Side-chain edits in a minibinder directed at the mono-oxygenase ydhR

The site on ydhR, a mono-oxygenase from Pseudomonadota, posed a problem of mixed chemistry. Alanines and threonines lay among charged residues on a helical surface, with aromatic side chains nearby, so a binder had to cover nonpolar atoms while leaving polar groups paired or solvated. Every structure and binding outcome described here came from prediction, and none from experiment.

Target sequence: MIVEFVQFRHPKGWSREQVLAEARTTVAKWQANDKLIRKHFLIGDDDMAGAFYIWPTREDAERAHDAAWRDGVIKRTGAPPNIRYFDLQMIIDNADGSVREFAADETQWQT

Starting binder, 63 residues: RRREKDRVLYYREDDDGNYAWAVYDYKREVVLAAGVVKSEAEVRAIAREYGAELEEVPPGSHQ

In the starting model, the binder's strands and adjoining loops lay against the target helix carrying A21, R24, T25 and A28. The binder's C-terminal tail, residues 57 to 63, reached target F8, W14 and F41 and made backbone hydrogen bonds to target E22, K29 and R76. Each round applied edits to the best binder so far, termed the baseline.

Round 1. R12D, A20L and Y24Q gave a large predicted loss. Loop residue R12 had rested on target T25, while in strand 2, A20 had grazed that threonine and Y24 had covered target R24. The variant could not be placed reliably. Shortening one packing side chain and removing the ring of another may both have contributed.

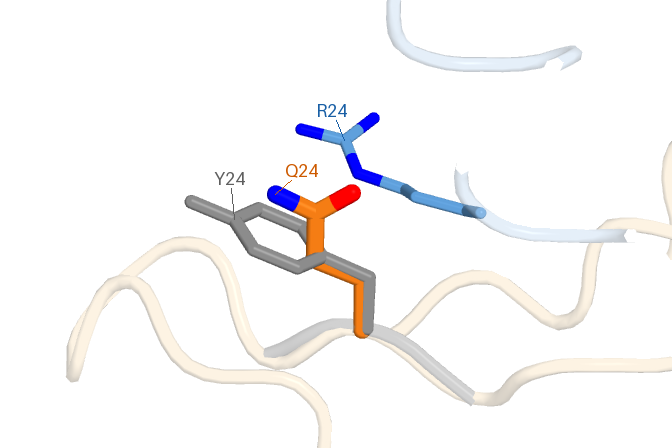
Y24Q beside target R24, with the variant laid onto the earlier pose; close-ups show the old side chain in gray, the new in orange and target residues in blue. In every panel, a dashed line is a polar contact in that particular model; a bond that most other predictions lack is treated as absent in the text.

Round 2. Y10V with H62Q was predicted to strengthen binding and became the baseline. In strand 1, Y10 had contacted target A21 and hydrogen-bonded to target R24, whereas valine lay against target R24 and T25. In the tail, glutamine preserved the histidine's packing with target F8, E22, A23 and F41 and its backbone bond to E22. Binder Y26 lost a hydrogen bond to target E17, and the contacts did not explain the gain.

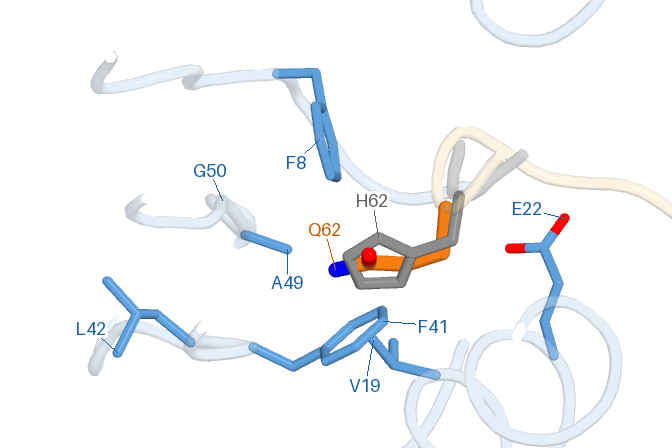
H62Q among target residues including F8, E22 and F41.

Round 3. A20R, G35L and Q62N were predicted to be severely damaging. No dependable pose emerged. A20 and strand 3 residue G35 had been just within reach of target T25 and A28, respectively, so larger residues may have crowded the helix. Asparagine, a methylene shorter than glutamine, may also have fallen short of target F8 and F41.

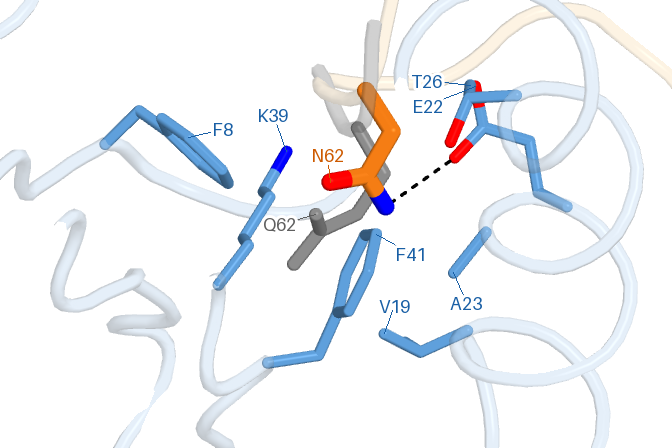
Q62N with target F8, E22, A23 and F41 among its neighbours.

Round 4. A large predicted loss followed V10I and Q63N. Isoleucine kept the contact with target R24 but exchanged target T25 for A21. The terminal Q63 had packed against target R76 and bonded through its backbone to target K29 and W30, whereas asparagine only brushed target T26, K29 and W69. A loosened terminus was a plausible cause, though neither edit was tested alone.

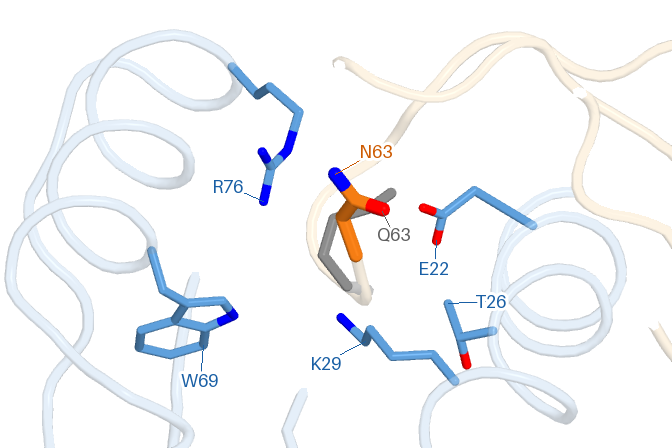
Q63N near target T26, K29, W69 and R76.

Round 5. R12S and Q62L were predicted to weaken binding greatly. The binder had no well-defined placement. Serine offered little to replace the arginine's contact with target T25, and leucine removed a polar amide from a position bordered by acidic target E22 as well as aromatic rings.

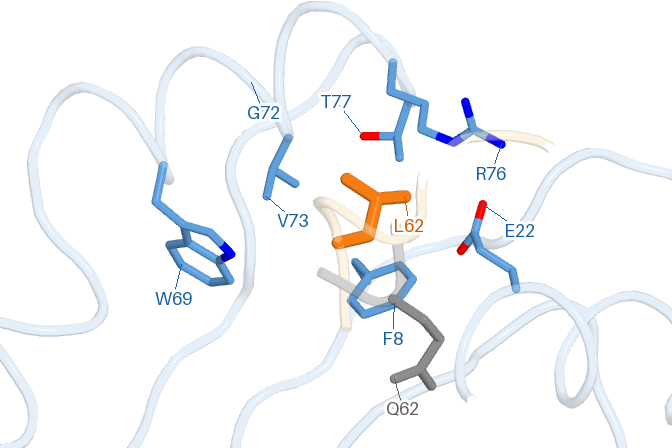
Q62L shown with target F8, E22, W69 and R76.

Round 6. The tail edits G60Y and Q63T produced a predicted loss. Tyrosine met target P11, but the glycine's backbone bonds to target E22 and R76 disappeared, and threonine found no lasting partner. Binder S61 also lost its bond to target E22, while V57 and Q62 left target A21 and F8, respectively. These spreading changes suggested that the whole tail had shifted.

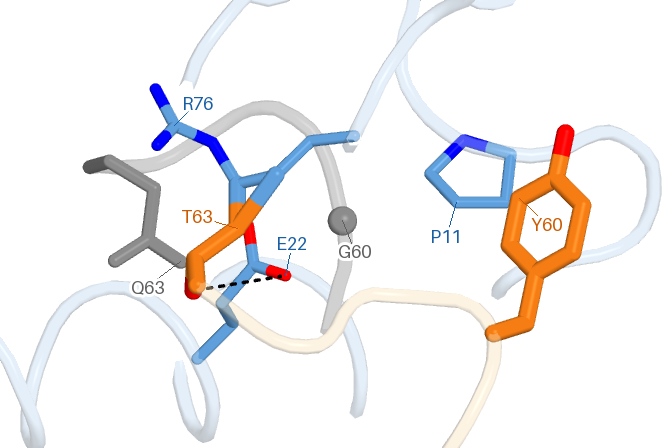
G60Y and Q63T with target P11, E22 and R76, the old binder laid onto the new pose.

Round 7. G35V with P59E was predicted to be highly damaging. Valine, like glycine, only skimmed target A28. In the tail, glutamate packed against target R76, which proline had touched lightly, and binder V10 gained contact with target A21. These contacts did not account for the result, although replacing glycine and proline could have altered backbone preferences.

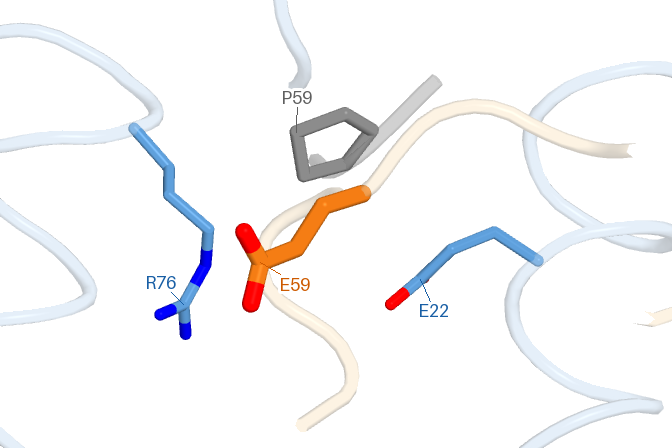
P59E beside target E22 and R76.

Round 8. A34G and Q63R were predicted to weaken binding. In strand 3, removing the alanine methyl reduced packing against target V27 and A28 to a marginal touch on A28, although binder V31 now reached V27. Arginine retained none of the terminal glutamine's contacts, possibly because target K29 and R76 shared its charge. Binder Q62 also lost packing with target F8, E22 and A23.

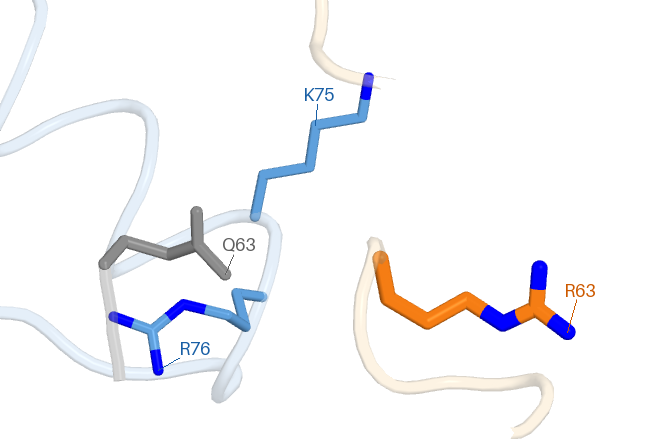
Q63R with target K75 and R76, the old binder laid onto the new pose.

Round 9. V10N, R12M and A20P brought a predicted gain, and all three were carried forward. Asparagine lay against target A21 and hydrogen-bonded to target R24, which a valine side chain could not do. Methionine maintained the arginine's packing with target T25, and proline, like alanine, made only slight contact there. The new bond was a reasonable explanation, but its contribution was not isolated.

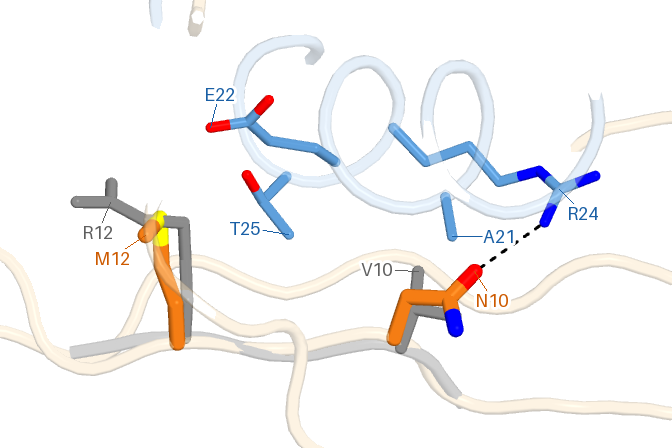
V10N and R12M against target A21, E22, R24 and T25.

Round 10. For R1N, N10R and P59Q, the predicted loss was large. The complex could not be modelled with confidence. The N-terminal R1 had made no persistent contact, and P59 only glancing ones. Arginine at position 10, however, replaced a hydrogen-bond partner of target R24 with a longer, like-charged group, which may have been repelled.

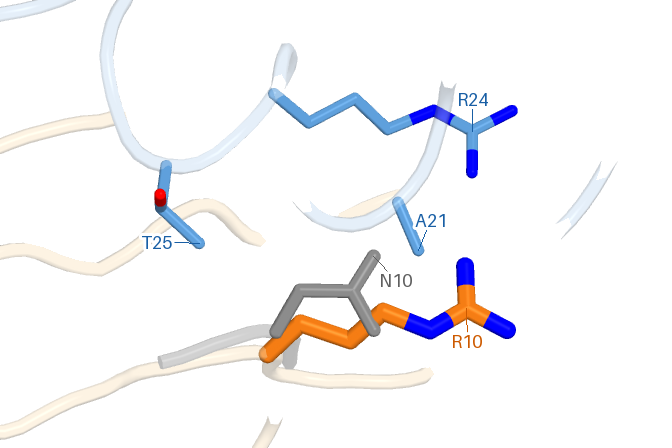
N10R near target A21, R24 and T25.

Round 11. Y11P, M12E and A34K were predicted to weaken binding sharply. No reliable pose was obtained, and each edit offered a possible cause. Y11 had scarcely met target T25, but proline could have disrupted strand 1. Glutamate replaced the methionine on target T25 with a negative charge near target E22, and lysine needed much more room than the methyl facing target V27 and A28.

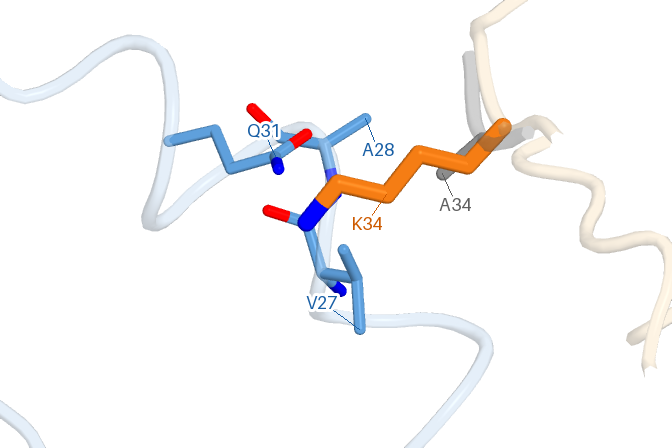
A34K with target V27, A28 and Q31, the variant laid onto the earlier pose.

Round 12. A22Q, V57A and G60A led to a large predicted loss. The binder's position became uncertain. Previously, strand 2 residue A22 had sat against target R24, and V57 against target A21 and E22. The edits may have overfilled the first contact, underfilled the second and restricted the glycine backbone that bonded to target E22 and R76.

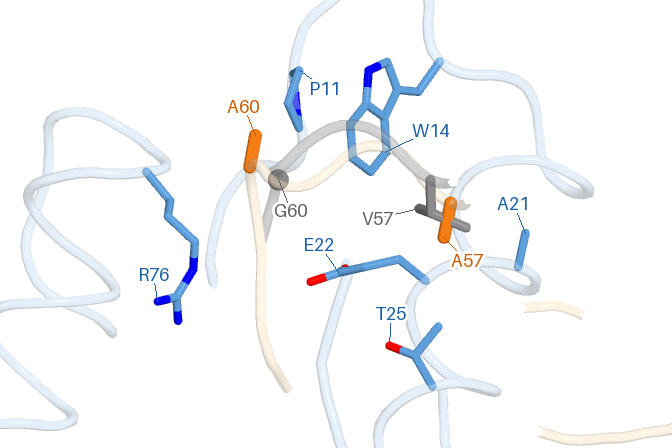
G60A and V57A amid target W14, A21, E22 and R76.

Round 13. Y24N, A34G and E55V were predicted to be strongly damaging. Asparagine still contacted target R24, but glycine again gave up the packing with target V27 and A28. In strand 4, valine lost the glutamate's faint contact with target A21. A restored bond from binder Y26 to target E17 apparently could not offset the smaller side chains facing the helix.

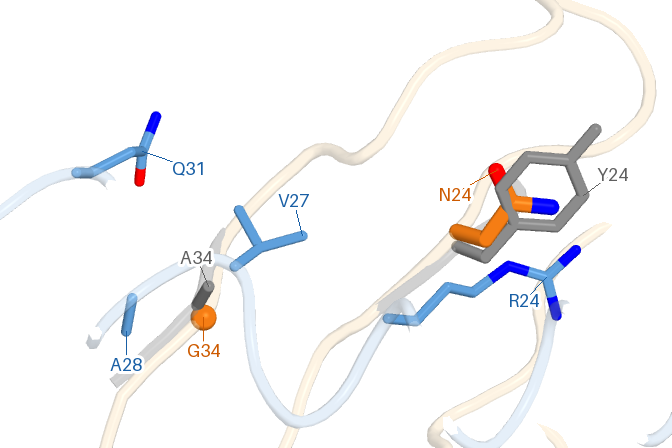
A34G and Y24N beside target R24, V27, A28 and Q31.

Round 14. A predicted loss resulted from R1D, V57P and S61N. Position 1 remained unengaged, and proline abandoned the valine's contacts with target A21 and E22. S61 had packed against target F8 and made a backbone bond to target E22, whereas asparagine lay against target R76. Binder G60 and Q62 lost their backbone bonds too, consistent with a displaced tail.

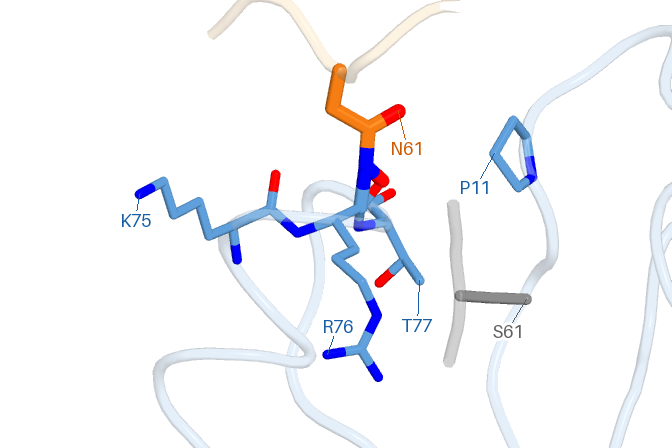
S61N with target P11, K75, R76 and T77, the old binder laid onto the new pose.

Round 15. Y24F and Y26F were predicted to be tolerated, with no clear change, and the baseline was retained. F24 covered target R24 as tyrosine had, and loop position 26 stayed at the fringe of target E17. Both hydroxyl groups therefore seemed dispensable in this background.

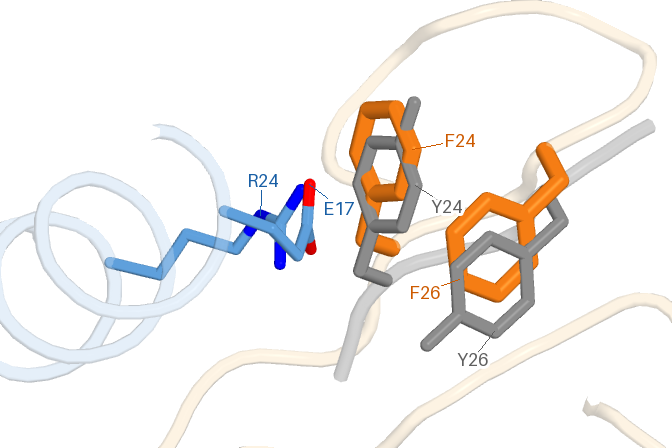
Y24F and Y26F beside target E17 and R24.

Round 16. Together, G60L, S61K and Q63I were predicted to be damaging. Leucine met target P11 and W14, and position 61 moved from target F8 to V73 and R76. Isoleucine replaced a glutamine that was only loosely engaged in this baseline, packing against target V6, F8 and W69 with a backbone bond to target K39. The added nonpolar contact apparently did not compensate for the loss of backbone bonds from positions 60 to 62 to target E22.

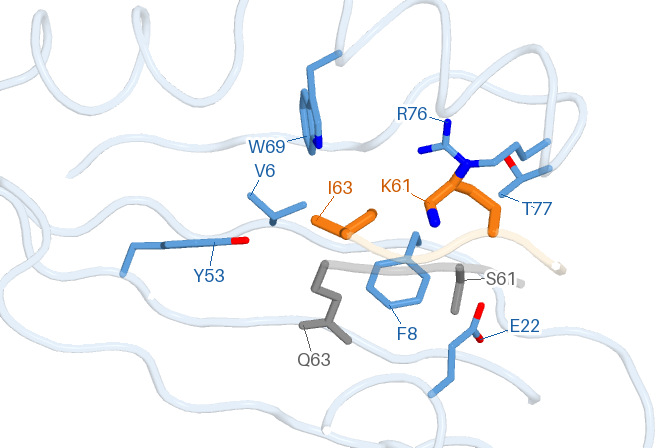
Q63I and S61K among target V6, F8, E22, W69 and R76.

Round 17. M12K, V31F and S61P were predicted to be advantageous and entered the baseline. Lysine kept the contact with target T25 and formed a salt bridge to target E22, despite lying near positively charged target R76. In strand 3, phenylalanine reached target V27, whereas valine had only grazed target R24. Proline retained target F8, added target H10 and T77, and made its backbone bond to target R76 instead of E22. Binder D15 also paired with target R76, and Y26 packed against and bonded to target E17. Charge pairing, wider packing and a stiffer tail could each have helped.

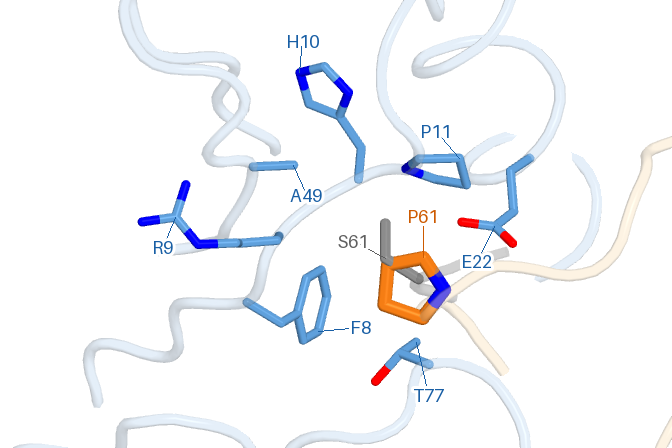
S61P with target F8, H10, E22 and T77 among the surrounding residues.

Round 18. K12F, Y24M and Y26L incurred a large predicted loss. Phenylalanine stayed on target T25 but could not bridge to target E22, and methionine still touched target R24. Leucine forfeited the tyrosine's hydrogen bonds to target E17 and R24. Binder D15 lost its salt bridge, and P20 and A34 lost packing with target T25 and A28, respectively. Nonpolar contact seemed a poor substitute for this polar network.

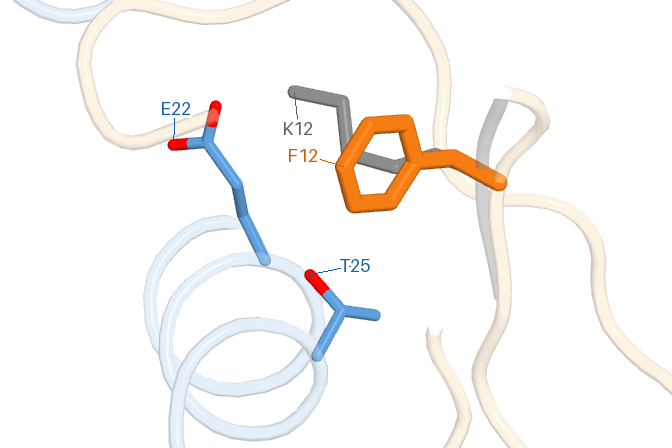
K12F beside target E22 and T25.

Round 19. E29M, K38S and S39T were predicted to be neutral and were not adopted. Position 29 in strand 3 and loop positions 38 and 39 had no sustained contact with the target before or after editing, which probably explained the indifference.

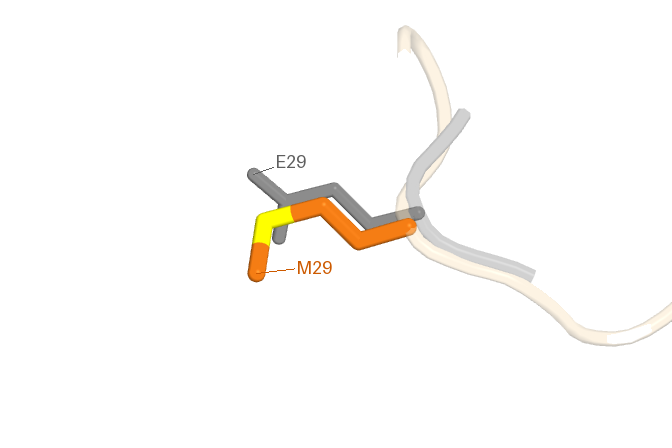
E29M, with no target residue close enough to be drawn.

The best design was the baseline from round 17, predicted to bind far better than the starting binder and modelled with a confident interface. It carried Y10N, R12K, A20P, V31F, S61P and H62Q.

Final binder: RRREKDRVLNYKEDDDGNYPWAVYDYKREVFLAAGVVKSEAEVRAIAREYGAELEEVPPGPQQ

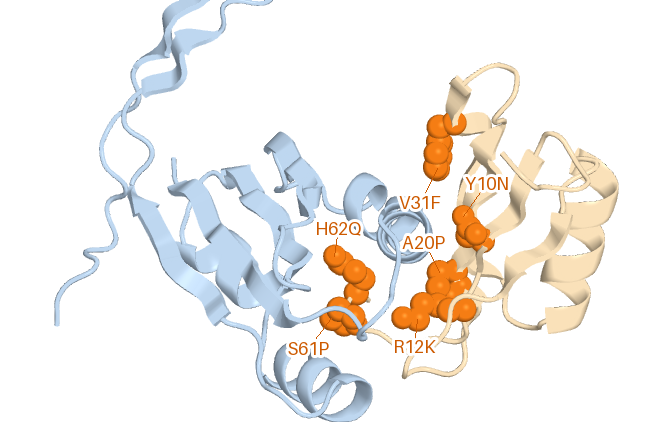
The whole final complex, with the target in pale blue, the binder in pale orange and side chains differing from the start as orange spheres.

Because edits were always combined, preferences at single positions remained inferences. Along the target helix, the predictions favored a compact hydrogen-bond acceptor at binder position 10 and an aromatic ring at 24, both facing target R24, with alanines at 22 and 34 and phenylalanine at 31 for close packing. Position 12 suited a long, unbranched side chain over target T25. In the best model, lysine there paired with target E22, binder D15 paired with target R76, and an aromatic residue at 26 met target E17.

In the tail, the predictions favored V57, P59, G60, P61 and glutamines at 62 and 63, which together covered target F8 and F41 while presenting the backbone to target E22, K29 and R76. They disfavored combinations that enlarged the binder glycines at 35 or 60, shortened the terminal glutamines, placed an acid at 12 or arginine at 10, or traded the tail's backbone hydrogen bonds for hydrophobic bulk.